The binder covered a loop-rich surface of a gamma-glutamylcyclotransferase AIG2-like domain-containing protein from Hyphomicrobiales. Its first helix lay along a loop full of glycines and basic residues, while its third helix and C-terminal tail met a patch of aromatic, aliphatic and arginine side chains. Nothing here was measured: the structures and binding effects are all computational predictions.

Target: MTDLTQDQICYFGYGSLVNEETLPTGTTVIAGQLSGWKREWRGCSKGKEGNGRMSGVGVCALGVRREEGSVIRGAMVLDTKANLPALDKREWHYSRKSLAEGSFVPDCGRRMPADTFLYQVQDQYAHWGNEEHPILQSYADCVMAGFYRLWGQEGLEHFVETTDGWDRVPILKDREDPYYPRAIVLSNELAATIDDLLKSVNAQYLNR

Starting binder, 68 residues: GMTLEEQVEYARAVAREMIEDDDPGKEELLDFFEEKLIKHLKANGPKELSDKQIGNIYDSVRLDFILR

Modelled complex:
């Protein structure tokens, strides 16, 4: 329960950052809800063949858009103002967007610094995914495991229900041989739960 | 065989061809790729990597940085 100080910042994670396994050991994460934003499968990165030497996989990342009335769960990652330049360099595919005061409500009720923000996918990447830029199953698994750890079954349901694009962006079935470098191994029970939830929203699949 | 410096120079050139010329983050992505490559080569010794192996390392860096 670290009190925030003038030298601290928080940035809102809505994808892999929600999974503590993707973060450095000892990173402080504050679970909660963000008002005014909607999560969506809009964030394409195409694979490219360099002079025919190899092909990379095209992928779709999670993005967010402003949407009055919408609420999404996620996690604030605590950091220092001194580290902001390094953070911006790490998140260079994204643009930093300041959050309105009070728009994030922490589950634990702790105070939040005034300097809160999120990283939104830059316009040049902000396209709905498709068969050439699918959702990696291994990536979705990692994100959803993070929601499950923080909020259990209800967290999984919330993530699926509050993310646009399940019925328009296909999922590439790569769980057994992951493309995603931070892929995790799911229990059979969690994998089945995730698969059932995604079937219920008419997710479409592509074979690897 | 190639030295560490020669491997890094070659691999960076291969990776550069895999990034859109007008991508504003091109140099940052290449810097992160080079960092990961050097770490790999130091851990496993300076071995000549195939273009496919270089591409796989690049893709891992790309996916790690875009899929947040």
């Amino acid at each position: 329960m670290t009190d925030l100080t003038q030298d601290q910042i928080c940035y809102f994670g809505y994808g892999s950052l929600v999974n503590e396994e993707t973060l450095p050991t000892g990173t402080t994460v504050i679970a909660g809800q963000l008002s005014g934003w909607k999560r969506e499968w809009r964030g394409c990165s195409k694979g490219k063949e360099g002079n025919g030497r190899m092909s990379g996989v095209g992928v779709c990342a999670l993005g967010v858009r402003r949407e009055e009335g919408s609420v999404i769960r996620g996690a604030m990652v605590l950091d220092t103002k001194a580290n902001l330049p390094a953070l911006d360099k790490r998140e260079w595919h994204y643009s930093r967007k300041s959050l309105a005061e009070g728009s994030f409500v922490p589950d634990c009720g702790r105070r939040m610094p005034a300097d809160t923000f999120l990283y939104q996918v830059q316009d040049q990447y902000a396209h709905w995914g498709n068969e050439e830029h699918p959702i990696l199953q291994s990536y979705a698994d990692c994100v959803m495991a993070g929601f499950y750890r923080l909020w259990g079954q209800e967290g999984l349901e919330h993530f699926v229900e509050t993310t646009d694009g399940w019925d328009r962006v296909p999922i590439l079935k790569d769980r057994e041989d992951p493309y995603y470098p931070r892929a995790i191994v799911l229990s059979n029970e969690l994998a089945a739960t995730i698969d059932d939830l995604l079937k219920s929203v008419n997710a479409q699949y592509l074979n690897r | 065989g190639m030295t560490l410096e020669e491997q890094v120079e070659y691999a960076r050139a291969v990776a550069r061809e895999m990034i859109e010329d007008d991508d504003p983050g091109k140099e940052e992505l290449l810097d992160f790729f080079e960092e990961k490559l050097i770490k790999h080569l130091k851990a496993n010794g300076p071995k000549e990597l195939s273009d496919k192996q270089i591409g796989n390392i690049y893709d891992s860096v790309r996916l790690d940085f875009i899929l947040r």

Each variant was compared with the reference, meaning the best design up to that point.

## Variant 1: G55N/L63R

What G55N/L63R did, basically, was sharply reduce predicted binding. Both swaps were in helix 3, where Gly55 had grazed target Met54 and Leu63 had rested against target Val57, Val59, Tyr179 and Pro181. No reliable pose emerged. A charge probably suited that greasy patch poorly, though neither swap was tested alone.

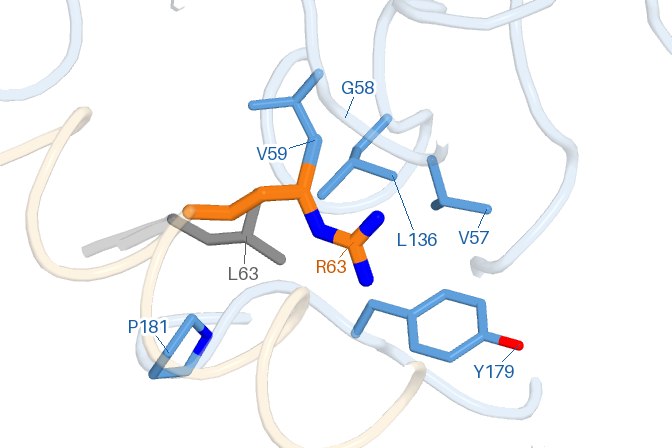
L63R near target Val57, Val59, Tyr179 and Pro181, with the old side chain gray, the new one orange and target residues blue. Only one of the repeated predictions is pictured each time, with dashes for its possible hydrogen bonds; the text counts only contacts that most of the models share.

## Variant 2: D64L

The D64L variant's predicted grip was far looser, and its pose uncertain. Asp64, in helix 3, had formed a salt bridge with target Arg182, touched Pro181 and made backbone hydrogen bonds to Arg90 and Arg182. Leucine cannot pair with arginine's charge, which was likely the problem.

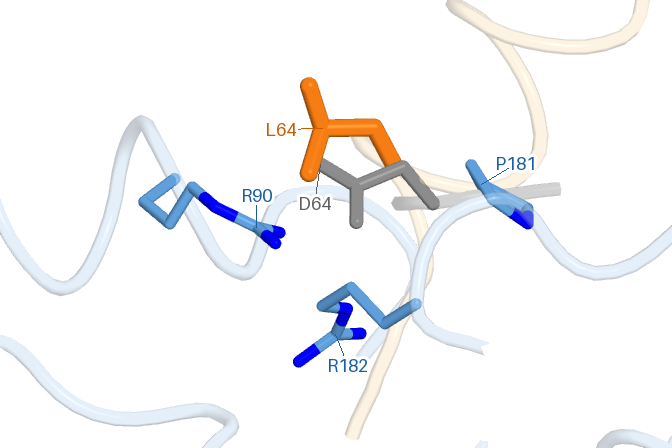
D64L, laid onto the earlier pose, by target Arg90, Pro181 and Arg182.

## Variant 3: D51N

For D51N, the predicted outcome was essentially unchanged affinity. Asp51, in helix 3, had paired with target Arg53, whereas neutral Asn51 found no lasting contact. Binder Glu17 lost its salt bridge to Arg53 too, so those pairings seemed dispensable.

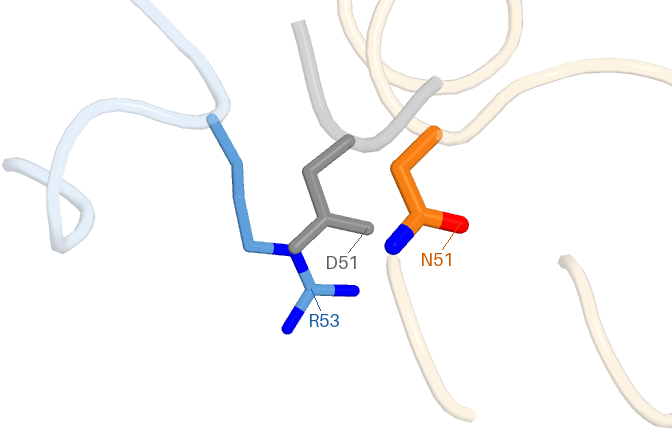
D51N beside target Arg53.

## Variant 4: D64G

The D64G form was predicted to grip much less tightly, with no dependable pose. Glycine removed the side chain that had paired with target Arg182, and it also tends to weaken helices. With bulky leucine and tiny glycine both faring badly, the missing carboxylate was the simplest explanation.

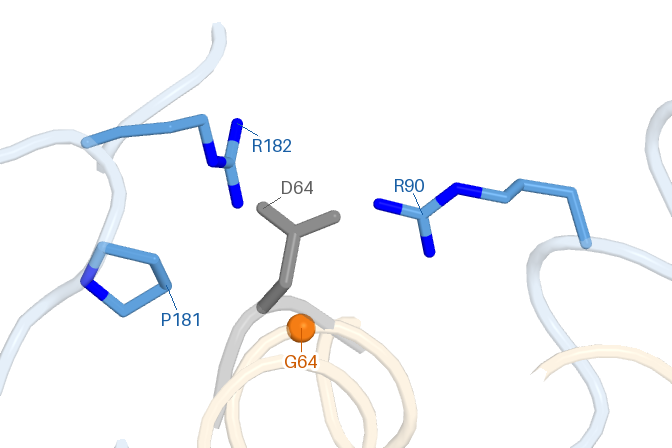
D64G, laid onto the earlier pose, near target Arg90, Pro181 and Arg182.

## Variant 5: V14P/L67V

Under V14P/L67V, the modelled interaction was disfavoured. Position 14 moved from target Arg53 to Met54. In the tail, Val67 still touched target Val59, Ala61, Tyr139 and Tyr180 but lacked Leu67's backbone hydrogen bonds to Tyr180 and Arg182. Either that loss or a proline straining helix 1 could have been responsible.

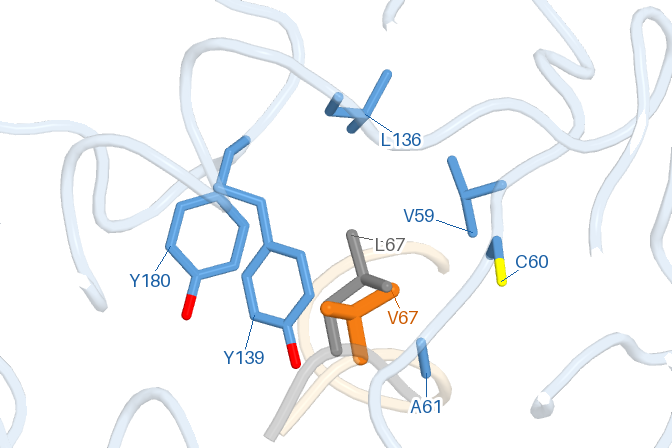
L67V among target Val59, Ala61, Tyr139 and Tyr180.

## Variant 6: Y58F

What Y58F did was boost predicted binding, and it became the reference. Neither ring at this helix 3 position touched the target consistently, so direct contacts didn't explain the gain. Nearby, binder Asn56 and Asp59 gained hydrogen bonds to target Arg53's backbone, while Val14, Glu17 and Met18 lost contacts with Arg53 or Met54. Dropping the hydroxyl may have let the helices settle differently.

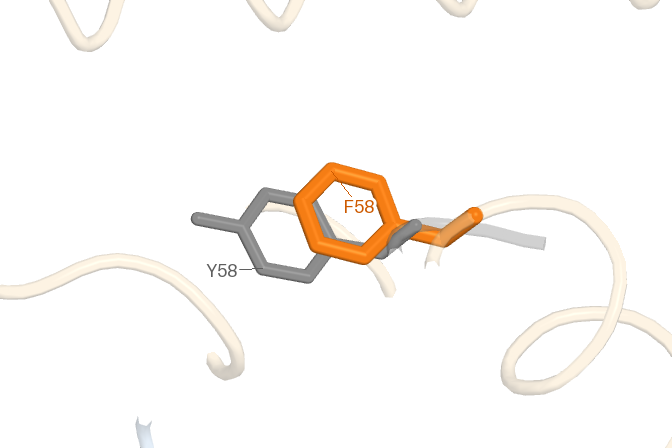
Y58F, with no target residue close enough to draw.

## Variant 7: E20Y

The E20Y variant's computed grip was about as tight as before. Glu20, in helix 1, had formed a salt bridge with target Lys46 and leaned on Lys48. Tyr20 lay against Lys89 instead, and neighbouring backbone bonds to Lys48 disappeared. One lysine contact may have compensated for the others.

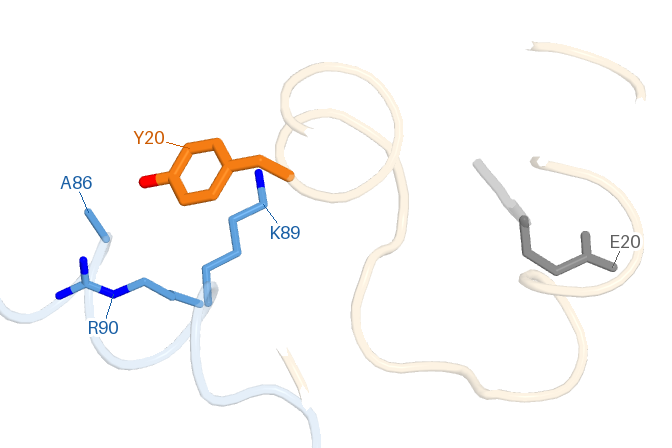
E20Y near target Ala86, Lys89 and Arg90, with the old binder laid onto the new pose.

## Variant 8: R62M/L67W

For R62M/L67W, the prediction was a large loss of affinity, without a trustworthy pose. Arg62, in helix 3, had hydrogen-bonded to target Ser45 and the Val57 backbone, which methionine's side chain cannot replicate. Tryptophan may also have been too big for Leu67's pocket; the two effects couldn't be separated.

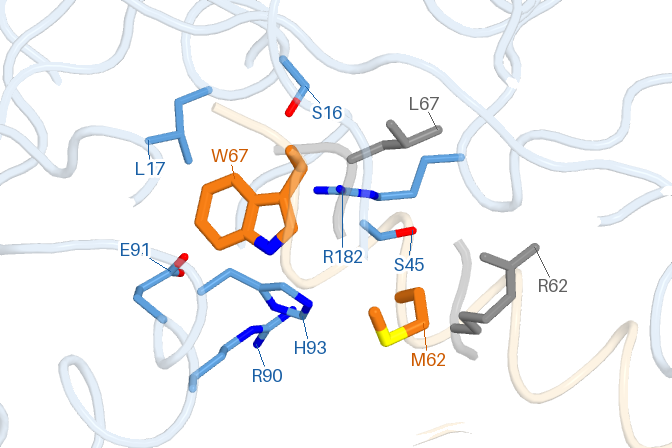
R62M/L67W with target Ser16, Ser45, Arg90, Glu91, His93 and Arg182.

## Variant 9: G55V/D59Y

The G55V/D59Y form gripped less tightly in the model, and its pose shifted. Val55 touched target Met54, where glycine had only skimmed Asn51 and Gly52. Tyr59 rested on target Gly56, giving up Asp59's hydrogen bonds to the Arg53 and Met54 backbone. Extra bulk apparently made a poor substitute for a close polar fit.

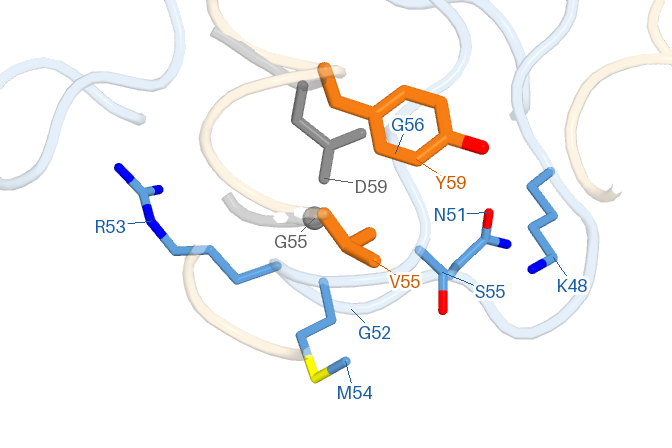
G55V/D59Y along the target loop, including Gly52, Arg53, Met54 and Gly56.

## Variant 10: E17K/S60D

Under E17K/S60D, the predicted interaction was strongly disfavoured. Glu17, in helix 1, had made a backbone hydrogen bond to target Lys48, and Ser60, in helix 3, had brushed Pro181. Neither replacement held a contact. The pose moved, and binder residues 18 to 20 let go of target Lys48 and Gly50.

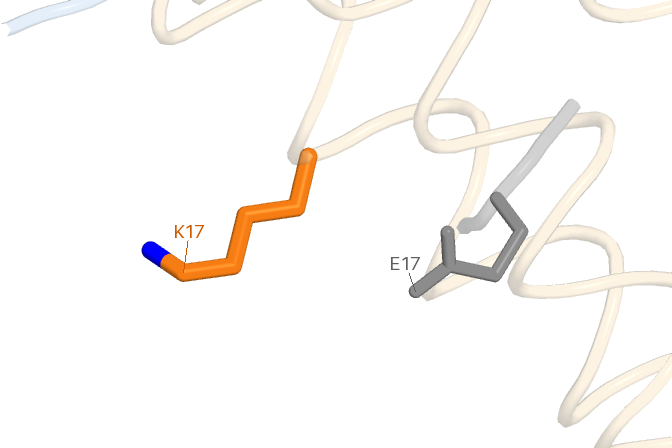
E17K, with the old binder laid onto the new pose and no target residue near enough to draw.

## Variant 11: E17K

What E17K did alone was reduce predicted binding. The pose shifted again and the same helix 1 contacts went, despite a new salt bridge from binder Glu34 to target Lys48. The basic loop plausibly repelled the added lysine. The milder drop suggested that S60D had done additional harm in the pair.

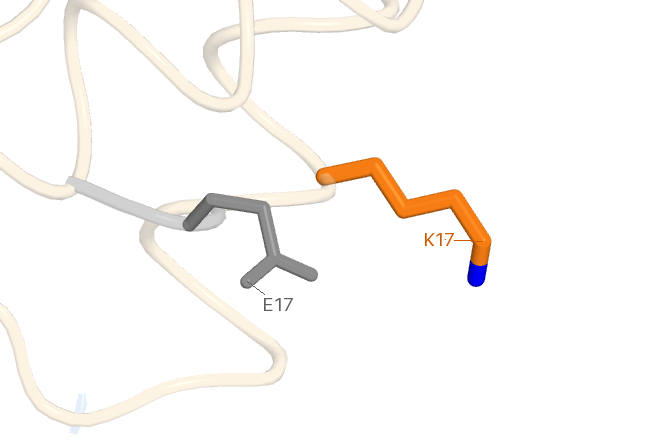
E17K alone, with the old binder laid onto the new pose and no target residue within drawing range.

## Variant 12: D59M

The D59M variant's predicted grip was looser. Met59 only grazed target Ser55 and Val57, losing aspartate's hydrogen bonds to the Arg53 and Met54 backbone, and helix 1 shed contacts too. As with tyrosine here, the likely cost was losing a short acceptor suited to exposed backbone NH groups.

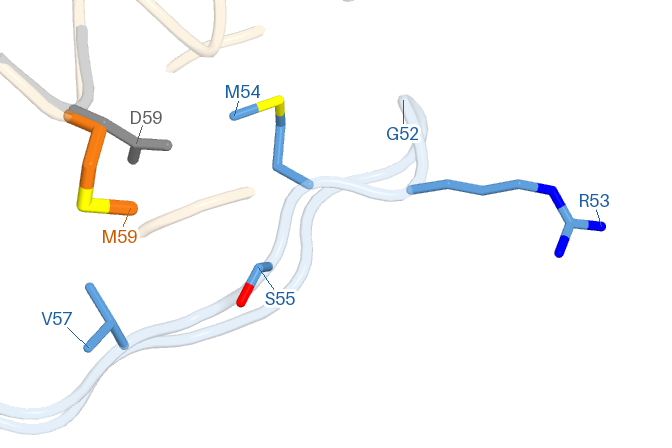
D59M beside target Arg53, Met54, Ser55 and Val57.

## Variant 13: M18F/L67F

For M18F/L67F, the computed result was a steep loss of affinity. Phe18 kept methionine's contact with target Gly50 and added Ser55. Phe67 kept leucine's contacts and added target Leu136, but helix 1 lost bonds to Lys48. Either ring might have crowded its site; the local contacts didn't account for the drop.

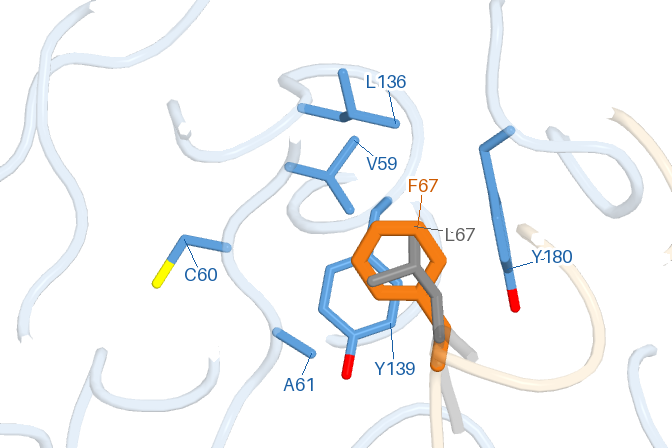
L67F among target Val59, Ala61, Leu136, Tyr139 and Tyr180.

## Variant 14: I19L/G25E

The I19L/G25E form was predicted to hold on far less tightly. Ile19's backbone hydrogen bond to target Lys48 gave way to a faint touch on Met54. Glu25 pressed against target Trp92, which glycine had hardly reached. Losing a flexible glycine just after helix 1 may have hurt, but neither swap was isolated.

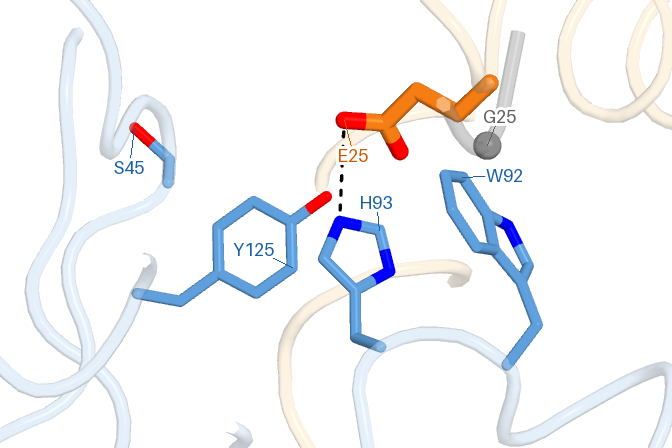
G25E near target Ser45, Trp92, His93 and Tyr125.

## Variant 15: M18N

Under M18N, the modelled interaction was essentially unaffected. Met18 had lain on target Gly50. Asn18 touched Met54 and hydrogen-bonded to the Lys48 backbone through both side chain and main chain, while binder Glu17 and Ile19 lost their bonds to Lys48. It looked like an even trade.

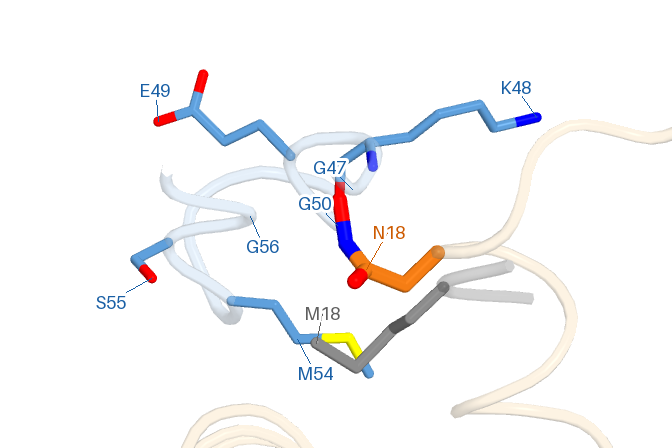
M18N beside target Lys48, Gly50 and Met54.

## Variant 16: L67P

What L67P did was cut predicted binding severely. Pro67 still touched target Tyr139 and gained a backbone hydrogen bond to Ser16, but it left Val59, Ala61 and Tyr180 and lost the backbone bond to Tyr180. Short, rigid and lacking an amide hydrogen, proline probably could neither fill the pocket nor bond as leucine had.

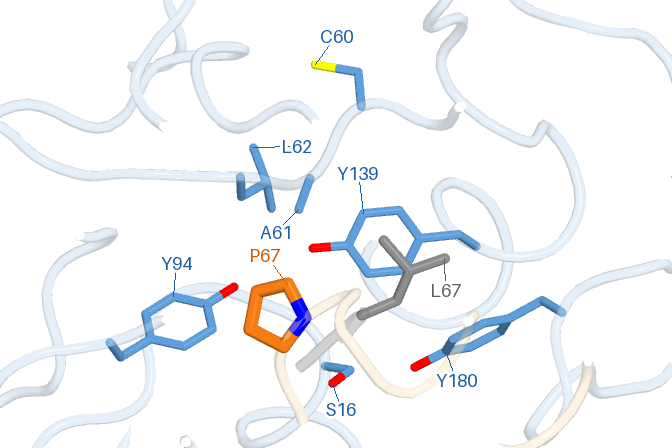
L67P near target Ser16, Ala61, Tyr139 and Tyr180.

## Variant 17: G55A

The G55A variant's modelled grip was looser. Gly55 had lightly touched target Asn51 and Gly52; alanine made no lasting contact, and helix 1 lost contacts with Lys48 and Gly50. Even a methyl group seemed to disturb the loop's approach, consistent with the losses in variants carrying asparagine or valine here.

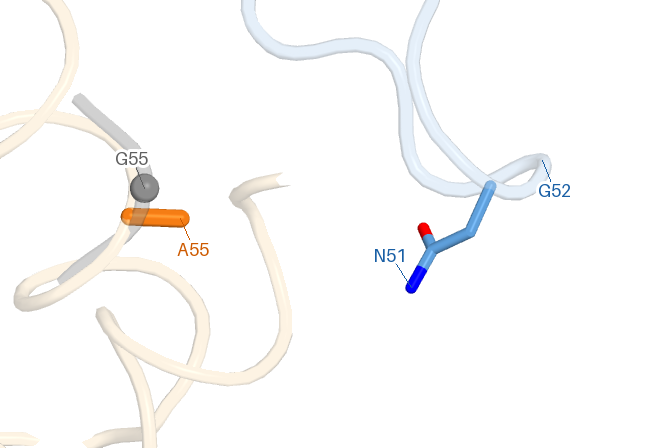
G55A beside target Asn51 and Gly52.

## Variant 18: D23L/I66F

For D23L/I66F, the predicted outcome was a large gain of affinity, making it the new reference. Leu23, ending helix 1, traded aspartate's hydrogen bond to target Tyr125 for packing on Trp92. In helix 3, Ile66 had touched target Ser45; Phe66 also reached Gly43, Cys44, Val59, Ala61, His93 and Tyr125, keeping the backbone bond to Tyr94.

The pose shifted, with helix 1 leaving target Lys48 and Gly50 for Lys89 and Trp92. The ring appeared to fill spare room, although the gain could only be credited to the pair.

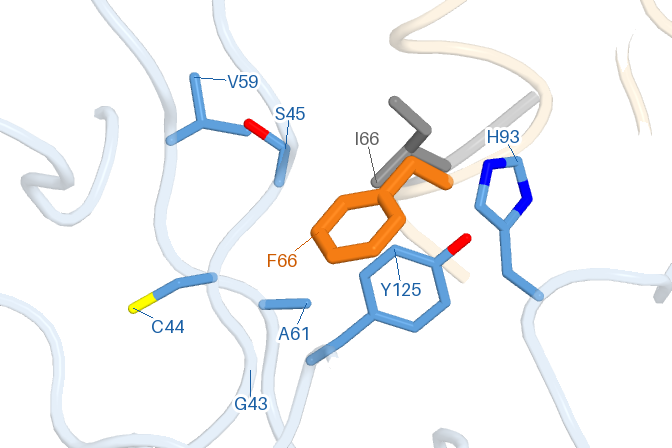
I66F surrounded by target Gly43, Cys44, Ser45, Val59, Ala61, His93 and Tyr125.

## The final design

The best design carried D23L/Y58F/I66F. It was predicted to bind far better than the start, with a confidently modelled interface.

Final binder: GMTLEEQVEYARAVAREMIEDDLPGKEELLDFFEEKLIKHLKANGPKELSDKQIGNIFDSVRLDFFLR

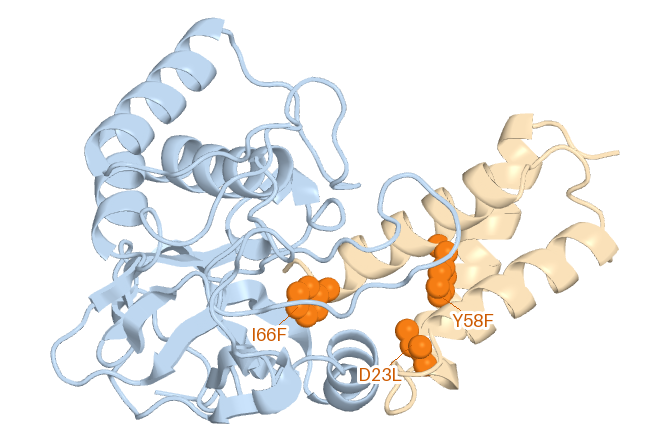
The final complex, with the target pale blue, the binder pale orange and the changed side chains as orange spheres.

## What this target wants

The predictions favoured an interface built around binder residues 62 to 68. Leu63 and Leu67 supplied aliphatic packing around target Val59, Tyr139, Tyr179 and Tyr180, and Phe66 set an aromatic ring near His93 and Tyr125. Asp64 provided the acid for target Arg182, while Arg68 paired with Glu91.

Further out, they favoured glycine at 55, phenylalanine over tyrosine at 58, aspartate at 59 and, together with Phe66, leucine at 23 against target Trp92. In the final pose, binder Glu34 and Asp59 paired with target Lys48, and Asp21 with Lys89. Positions 18, 20 and 51 tolerated asparagine, tyrosine and asparagine respectively, though only the earlier poses were tested.

The predictions argued against removing the acids at 59 or 64, enlarging Gly55, or placing lysine at 17 or proline at 67. Arginine at 63 and valine or aromatics at 67 also looked unpromising, but were only tried alongside other swaps.